The target is a bacterial toxin of the RelE/ParE family, part of a type II toxin-antitoxin system.

Target sequence: MMDDQKRVTVAFYRTNLGREPVREWLKALDPADRKIVGDDLQTLEYGWPLGMPLCRAIRSHKGLWEVRSNLSSGRIARVLFCMVGGRMVLLHAFIKKTQKTPDHELNVAAKRMKGEKDD

Starting binder sequence: EYDLEKLIKKFGSKKKFILQFKYVARQLKIHKGVKEEDAIDIAYKLFEKAAREGLSLGKVVEKLWELVEQ

Predicted complex (target, then binder):
Amino acid sequence: MMDDQKRVTVAFYRTNLGREPVREWLKALDPADRKIVGDDLQTLEYGWPLGMPLCRAIRSHKGLWEVRSNLSSGRIARVLFCMVGGRMVLLHAFIKKTQKTPDHELNVAAKRMKGEKDD
Amino acid sequence: EYDLEKLIKKFGSKKKFILQFKYVARQLKIHKGVKEEDAIDIAYKLFEKAAREGLSLGKVVEKLWELVEQ
């Protein structure tokens, strides 16, 4: 039996002021939804890489990935992340309201990803 | 009763398998509208079939979604 090892480890993006936006976002979720998102992240930690419906690459921004979690409300939470040295760095999270463009959300994550990869 | 230890042995991982098994069962509940016990039964049969066919663990998730049109 093979050892159970994480393939990647979740890390939280930290702003210059020491805040961790995705950690704060998770704390704001109802406990049931927080567990759903946490379980999906853990599934990726052990099973990376995995595809849809759990995770996908963002084609418009090289290196950017998205975790998709079906919340108890029926809405889909999206957590944007990048990979840095075996770490899943969680950059930005939101709940999808429309099928329209998520350009704002992608821009926030992309800016943060640039800072992580420069380190 | 389910023989999860046999599946764990065939896939070569306990934690990785259990996490993906739970994920698949949850997705079946959501998208097929079945109760949890039935979702677990279906998930078990899918993973057991995949193990017999020599498919990798990650492939089960991908093939499941193709079969259930997700």
């Amino acid at each position: 039996m093979m050892d159970d090892q994480k393939r990647v480890t979740v890390a939280f993006y930290r702003t210059n002021l020491g805040r961790e936006p995705v950690r704060e976002w998770l704390k704001a979720l109802d406990p049931a939804d927080r567990k759903i998102v946490g379980d999906d992240l853990q599934t990726l930690e052990y099973g990376w890489p995995l595809g849809m419906p759990l995770c996908r690459a963002i084609r418009s921004h090289k290196g950017l990935w998205e975790v998709r979690s079906n919340l108890s409300s029926g809405r889909i939470a999206r957590v944007l992340f990048c990979m840095v040295g075996g770490r899943m760095v969680l950059l930005h999270a939101f709940i999808k309201k429309t099928q329209k463009t998520p350009d704002h959300e992608l821009n926030v994550a992309a800016k943060r990803m640039k800072g992580e990869k420069d380190d | 009763e389910y023989d999860l230890e046999k599946l764990i042995k065939k896939f070569g991982s306990k934690k990785k398998f259990i996490l993906q098994f739970k994920y698949v069962a949850r997705q079946l509940k959501i998208h097929k509208g079945v109760k949890e016990e039935d979702a677990i039964d279906i998930a078990y049969k899918l993973f057991e079939k995949a193990a017999r066919e020599g498919l990798s663990l990650g492939k089960v998730v991908e093939k499941l979604w193709e079969l259930v049109e997700q």

All structures and effects described here come from computation, and none was measured in an experiment.

## Candidate 1: a loop glycine

What happens when the binder's Gly12, in the loop before helix 2, is changed to Pro? The candidate comes out behind in the prediction, so the starting design remains the parent, the best so far. Glycine only brushes the target's Met2, whereas proline rests against Asp3. Proline's ring restricts the backbone, which may cost more than that contact returns.

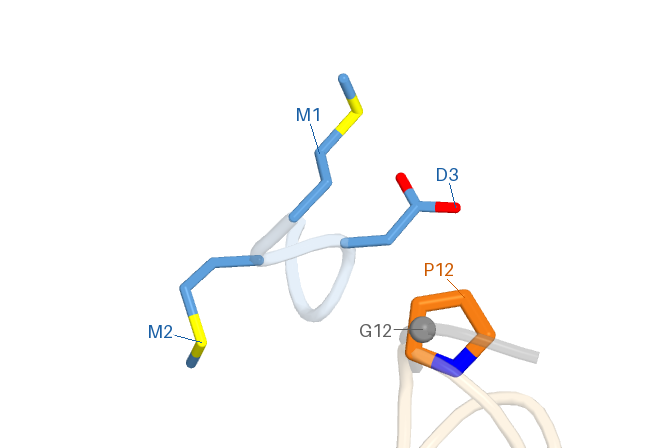
Gly12 to Pro near the target's Met1, Met2 and Asp3, with the old side chain gray, the new one orange and target residues blue. Throughout, dashed lines are the polar contacts of just the one model drawn; the text follows the consensus of the predictions, so the two can differ.

## Candidate 2: a leucine in helix 2

How does the binder fare with Leu19 to Met? The prediction puts it behind the parent. Leucine lies against the target's Gln42, Thr43 and Tyr46; methionine keeps the first two but trades Tyr46 for Asp39. An aromatic ring is probably a better neighbor for a hydrophobic side chain than a carboxylate is.

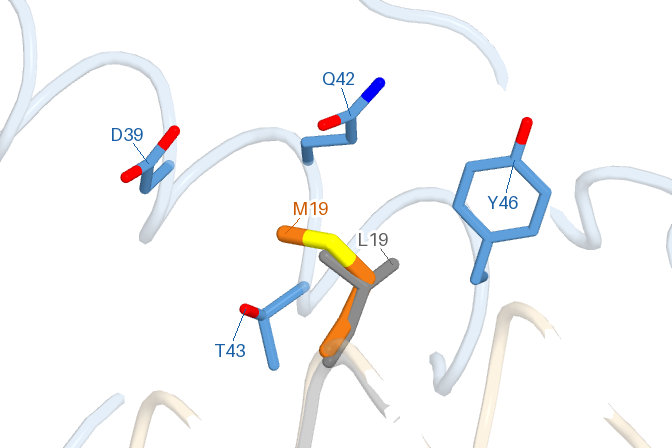
Leu19 to Met beside the target's Asp39, Gln42, Thr43 and Tyr46.

## Candidate 3: a tryptophan in helix 4

What about Trp65 to Val in the binder? This candidate falls behind in the prediction. The broad tryptophan ring covers the target's Met52 and Pro53, while valine reaches only Met52, apparently too small to span this nonpolar stretch of loop.

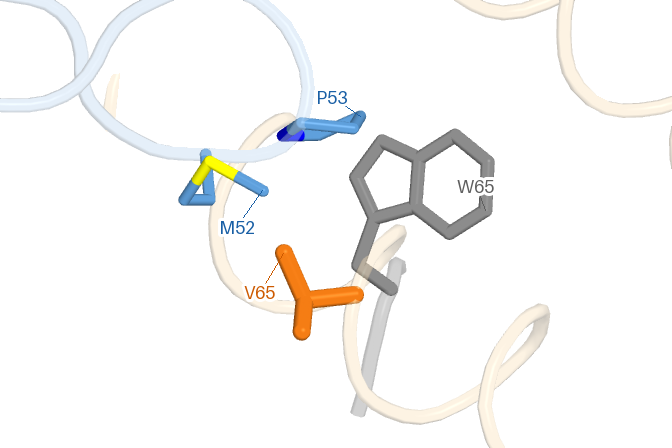
Trp65 to Val beside the target's Met52 and Pro53.

## Candidate 4: helices 1 and 4

What follows from pairing Leu4 to Tyr in binder helix 1 with Leu64 to Ala in helix 4? The pair comes out ahead in the prediction and becomes the parent. Neither position touches the target consistently, before or after, so the contacts do not explain the gain, and neither edit can be credited alone.

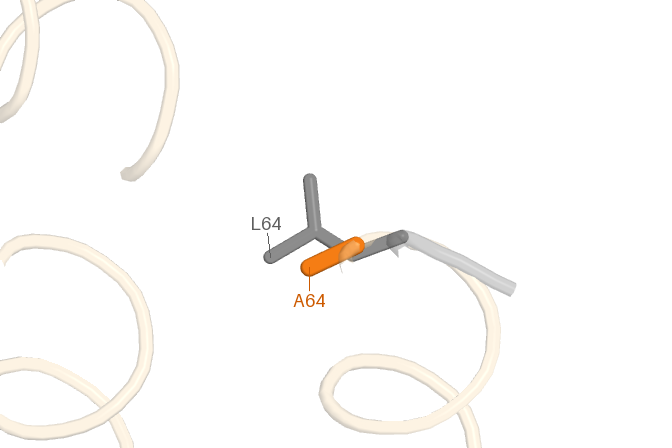
Leu64 to Ala, with no target residue near enough to draw.

## Candidate 5: two glycines

How does Gly12 to Pro do alongside Gly58 to Ala in binder helix 4? The candidate lands far behind in the prediction. In this parent, Gly12 forms a backbone-to-backbone hydrogen bond with the target's Asp3. Proline, which has no amide hydrogen, loses it and merely grazes Met2 and Asp3. The binder's Ile8 also leaves the target's Met2, and its Lys16 leaves Gly47. Position 58 skims the target's Leu50 either way, making proline the likelier cause.

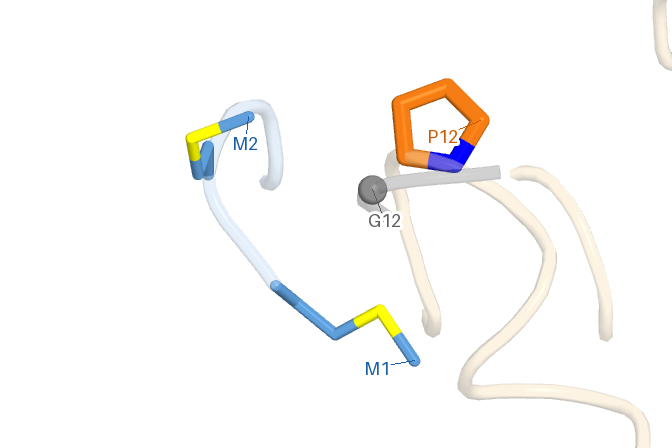
Gly12 to Pro near the target's Met1 and Met2.

## Candidate 6: two rings in helix 2

What if the binder takes Leu19 to Phe and Gln27 to His? It comes out far behind, and the prediction cannot place it reliably on the target. In the parent, Leu19 meets the target's Gln42, Thr43 and Tyr46, while Gln27 touches Pro53 and hydrogen-bonds to Asn70. Either ring might disturb that fit, but there are no trustworthy new contacts to compare.

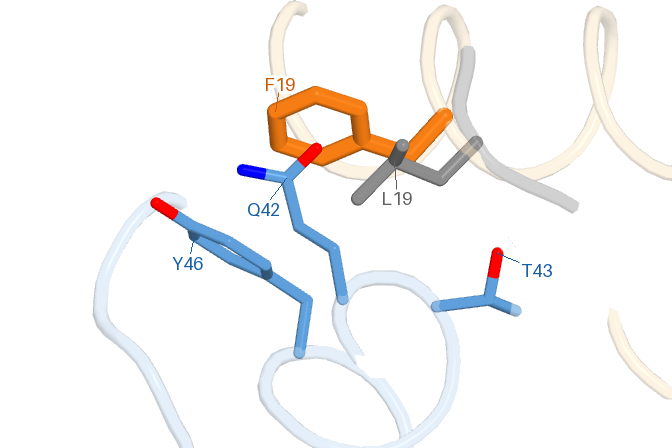
Leu19 to Phe beside the target's Gln42, Thr43 and Tyr46.

## Candidate 7: the start of helix 2

What does reversing a binder charge, Lys14 to Asp, do? It leaves the candidate far behind in the prediction. The backbone of Lys14 hydrogen-bonds to the target's Asp4, whereas Asp14 makes only glancing contact with Met1 and Asp4. The new negative charge plausibly repels the target's acidic N-terminal segment, costing the bond even though it involves the binder's backbone.

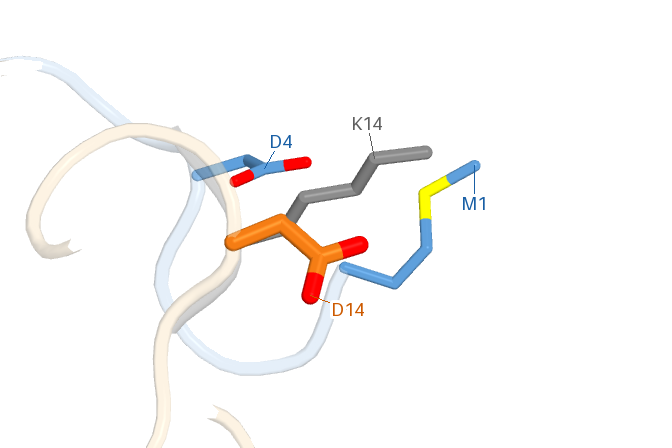
Lys14 to Asp near the target's Met1 and Asp4.

## Candidate 8: a tyrosine and a histidine

Where do Tyr23 to Leu and His31 to Ser, both in binder helix 2, leave the design? They put it far behind in the prediction, without a dependable binding position. Tyr23 lies against the target's Asp40, Pro53 and Leu54 and hydrogen-bonds to the Leu54 backbone; His31 only brushes Asn70. Leucine has neither the ring nor the hydroxyl, so that edit is the stronger suspect.

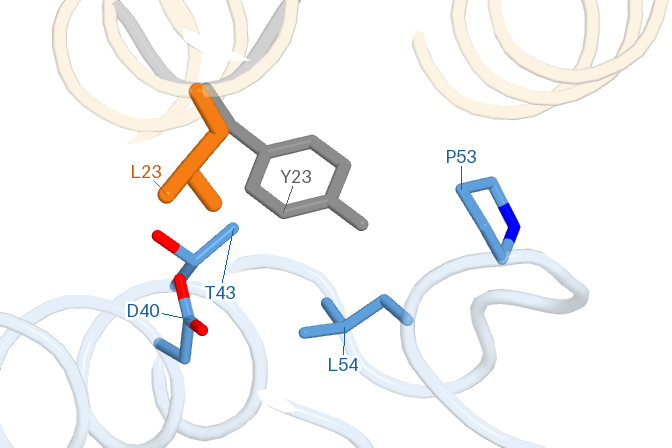
Tyr23 to Leu, overlaid on the parent's pose, with the target's Asp40, Thr43, Pro53 and Leu54.

## Candidate 9: the end of helix 4

What comes of Val68 to Leu with Glu69 to Lys in the binder? The prediction places this candidate ahead, and it is the new parent. Neither position holds a lasting contact with the target in either design. Leucine generally suits helices better than valine, and lysine might complement the target's acidic residues, but both explanations are conjecture.

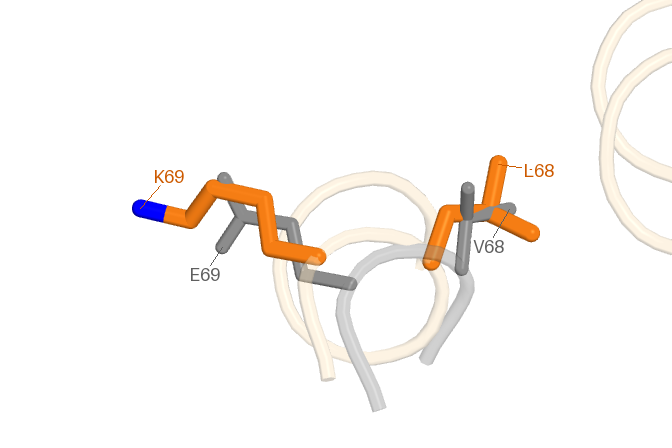
Val68 to Leu and Glu69 to Lys, with no target residue close enough to show.

## Candidate 10: one helical turn apart

How do the binder edits Lys15 to Leu and Leu19 to Phe work together? They come out behind in the prediction. Position 15 keeps its backbone hydrogen bond to the target's Asp4 and still touches Asp4 and Tyr46, while Phe19 meets the same three residues as leucine. Unchanged partners leave the setback unexplained, though removing a positive charge near Asp4 may contribute.

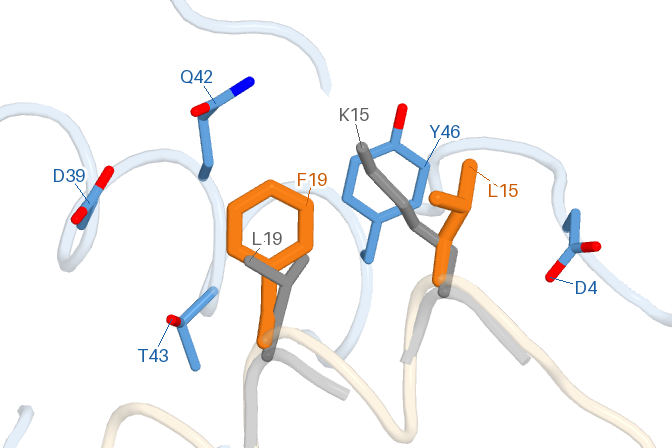
Lys15 to Leu and Leu19 to Phe among the target's Asp4, Asp39, Gln42, Thr43 and Tyr46.

## Candidate 11: charges along helix 2

What is the effect of Lys16 to Met with Gln20 to Glu in the binder? The candidate drops far behind in the prediction. Lys16 sits near the target's like-charged Arg7 but forms a salt bridge with Asp3. Methionine keeps the contacts with Tyr46 and Gly47 and gives up the bridge. Glu20 only skims the target's Thr43 and Leu50, where glutamine rested on Leu50.

The binder's Gly12 and Ser13 also lose hydrogen bonds to Asp3, and its Ile8 leaves Met2. A new salt bridge from binder Arg26 to target Asp40 does not appear to compensate.

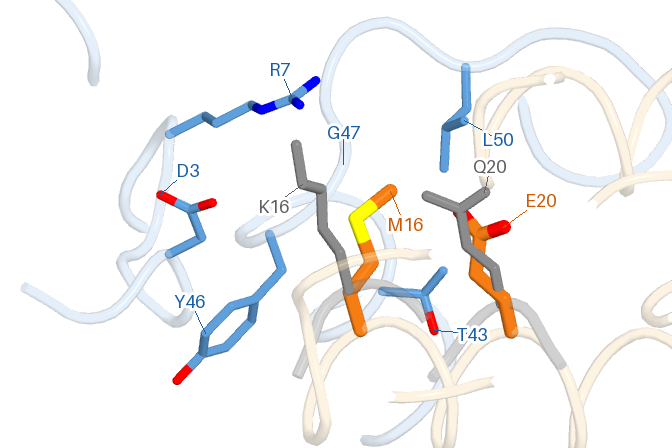
Lys16 to Met and Gln20 to Glu with the target's Asp3, Arg7, Thr43, Tyr46, Gly47 and Leu50.

## Candidate 12: the loop and helix 4

What happens with Gly12 to Arg and Trp65 to Ile in the binder? This pair finishes far behind in the prediction. Arg12 preserves the backbone bond to the target's Asp3, but Ile65 touches only Pro53, giving up Met52. The binder's Gln20, Tyr23 and Arg26 lose contact with the target's Leu50, Pro53 and Ile36 respectively, although Arg26 gains the Asp40 bridge. Shrinking position 65 may shift the binder, but the two edits cannot be separated.

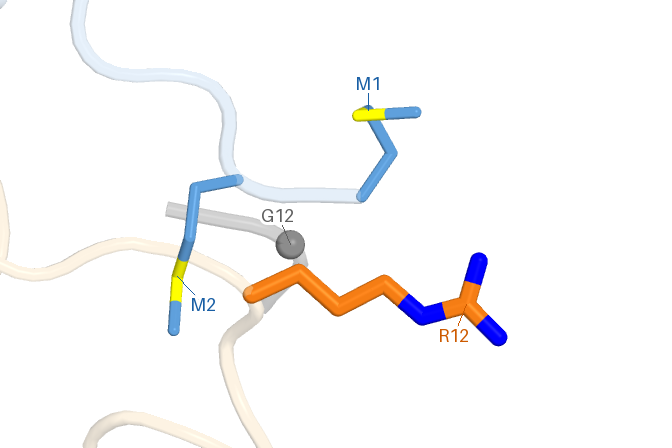
Gly12 to Arg near the target's Met1 and Met2.

## Candidate 13: two smaller side chains

How does the binder respond to Lys16 to Ala with Trp65 to Val? The prediction ranks it far behind. Alanine keeps the target's Tyr46 but loses Gly47 and the Asp3 salt bridge, and valine reaches only Pro53. As in candidate 11, the binder's Ile8, Gly12 and Ser13 lose contacts with the target's Met2 and Asp3 while its Arg26 pairs with Asp40. The repetition suggests that Lys16 helps hold the target's N-terminal segment in place.

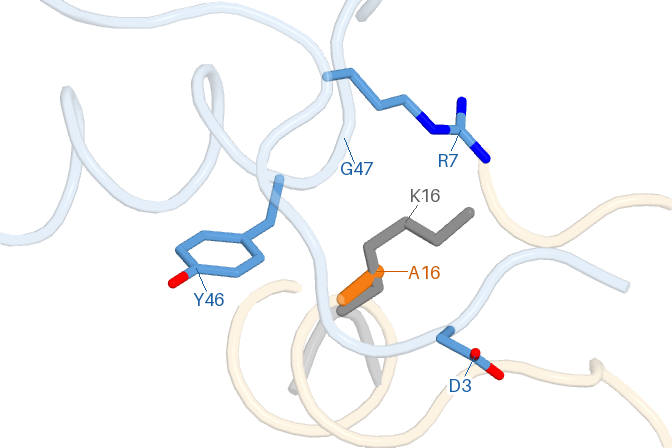
Lys16 to Ala with the target's Asp3, Arg7, Tyr46 and Gly47.

## Candidate 14: a hydroxyl and an arginine

What if binder helix 2 carries Tyr23 to Phe and Arg26 to Gly? The candidate comes out far behind in the prediction, and its placement on the target becomes uncertain. Phenylalanine lacks the hydroxyl that can bond to the target's Leu54 backbone. Glycine removes a side chain that touches the target's Ile36 and bonds to the Asn70 backbone, and it also tends to destabilize helices. Either edit could be responsible.

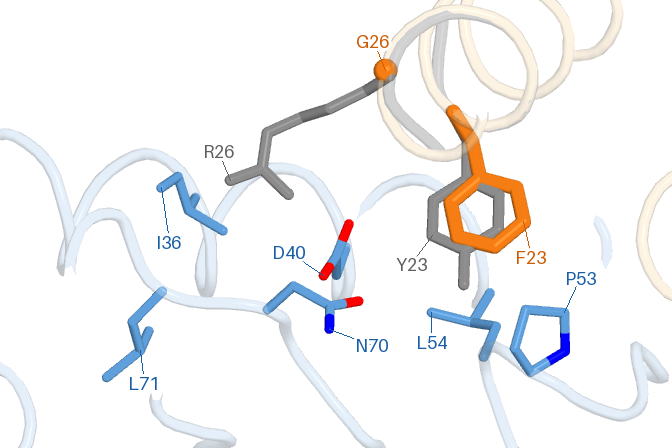
Tyr23 to Phe and Arg26 to Gly, overlaid on the parent's pose, with the target's Ile36, Asp40, Pro53, Leu54, Asn70 and Leu71.

## Candidate 15: a glycine in helix 4

What does Gly58 to Asn do for the binder? It moves the candidate ahead in the prediction and is carried forward in the new parent. Glycine only grazes the target's Leu50, whereas asparagine rests against it and hydrogen-bonds to the backbone of Gly47 and Pro49. Its amide appears well suited to these exposed backbone groups. The binder's Val61 also gains contact with Leu50, as its Gln20 loses it.

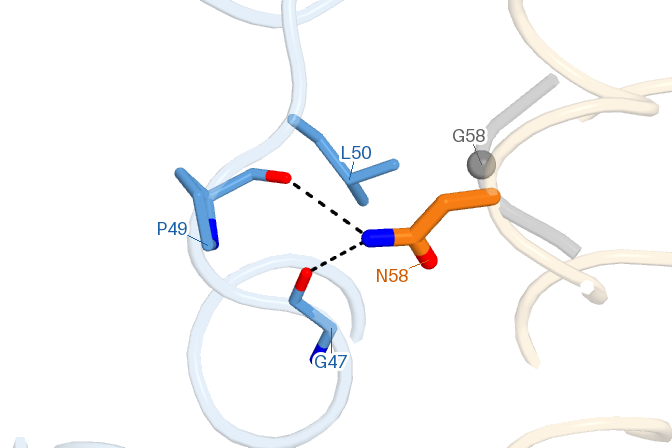
Gly58 to Asn beside the target's Gly47, Pro49 and Leu50.

## Candidate 16: helix 3 and a loop

What about Asp38 to Lys in binder helix 3, with Leu55 to Glu in the following loop? The candidate comes out about level in the prediction, and the parent stays. Neither position engages the target before or after, which fits the lack of effect.

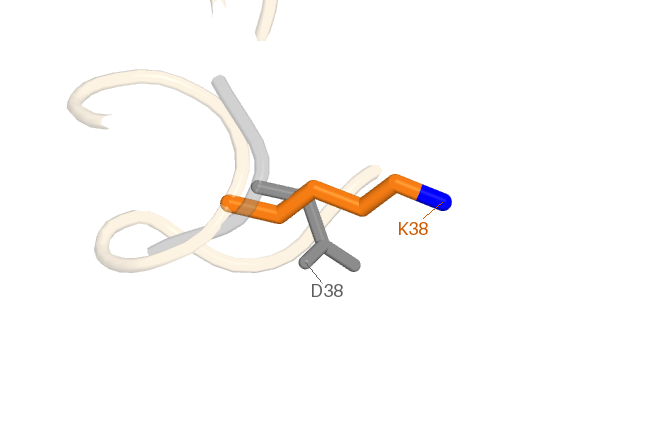
Asp38 to Lys, with no target residue within drawing range.

## Candidate 17: helices 1 and 2

How do Ile8 to Leu and Leu19 to Thr affect the binder? Together they fall far behind in the prediction. Leu8 loses isoleucine's contact with the target's Met2. The smaller, polar Thr19 keeps Gln42 and Thr43 and adds a backbone hydrogen bond to Thr43, but no longer reaches Tyr46. The binder's Arg26 trades its bond to the target's Asn70 for the Asp40 bridge. The lost nonpolar contacts probably outweigh the polar gains.

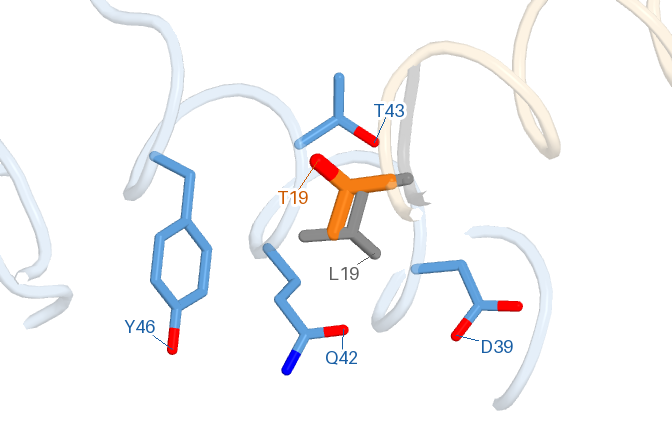
Leu19 to Thr with the target's Asp39, Gln42, Thr43 and Tyr46.

## Candidate 18: the same two positions

What if Ile8 to Leu is paired with Leu19 to Val instead? This too comes out far behind in the prediction. Valine keeps the target's Gln42, Thr43 and Tyr46 and adds the backbone bond to Thr43, which the binder's Tyr23 now touches as well. Losing Tyr46 therefore cannot explain both results. They share the lost Met2 contact at position 8 and a shorter, beta-branched residue at 19, and either could matter.

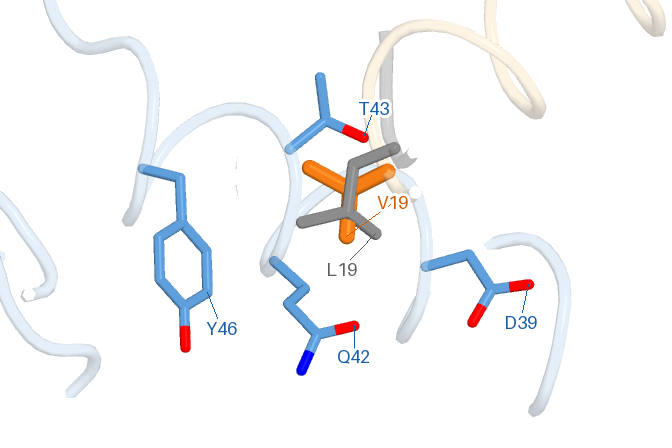
Leu19 to Val with the target's Asp39, Gln42, Thr43 and Tyr46.

## Candidate 19: back to the loop

How does the binder's Gly12 to Val fare? The prediction puts it behind the parent. Valine touches the target's Met1 but loses the backbone bond to Asp3. Since no replacement tried here comes out ahead, the loop may rely on a backbone shape that glycine adopts most easily.

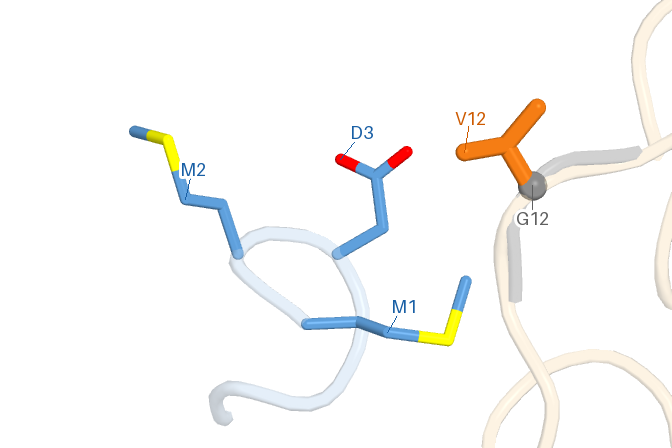
Gly12 to Val near the target's Met1, Met2 and Asp3.

## What the target wants

The best design is candidate 15, which carries Leu4 to Tyr, Gly58 to Asn, Leu64 to Ala, Val68 to Leu and Glu69 to Lys. It comes out far ahead of the start in the prediction, with a confidently modelled interface.

Final binder sequence: EYDYEKLIKKFGSKKKFILQFKYVARQLKIHKGVKEEDAIDIAYKLFEKAAREGLSLNKVVEKAWELLKQ

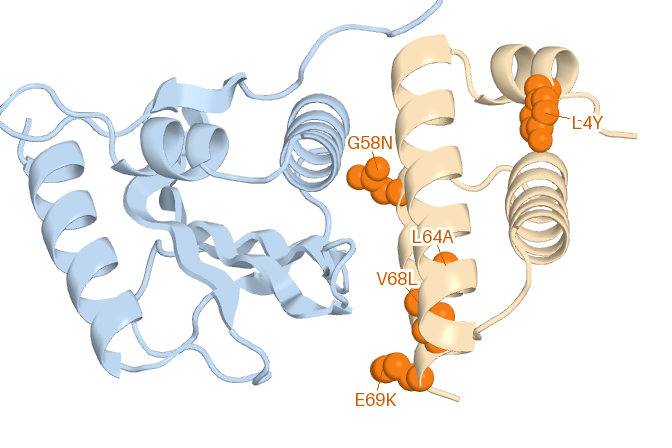
The final complex, with the target pale blue, the binder pale orange and side chains that differ from the start as orange spheres.

At the target's acidic N-terminal segment, the predictions favor a binder with Ile8 against Met2, a flexible Gly12, and hydrogen bonds from residues 12 to 15 to Asp3 and Asp4. They favor keeping the lysines at 14, 15 and 16, although only 14 is edited alone and the Lys16 salt bridge is absent from the final model.

Further along binder helix 2, they favor a hydrophobic Leu19 against the target's Gln42, Thr43 and Tyr46. Tyr23 and Arg26 each combine side-chain contact with a hydrogen bond to the target's backbone, at Leu54 and Asn70 respectively, though the evidence for them comes from paired edits.

On binder helix 4, the predictions favor an amide at 58 for the backbone of the target's Gly47 and Pro49, Val61 beside Leu50, and a large aromatic at 65 spanning Met52 and Pro53. Edits away from the interface can help too, for reasons the contacts do not reveal. The predictions disfavor proline or valine at binder position 12, a negative charge at 14, replacing Leu19 or Tyr23, and shrinking Trp65.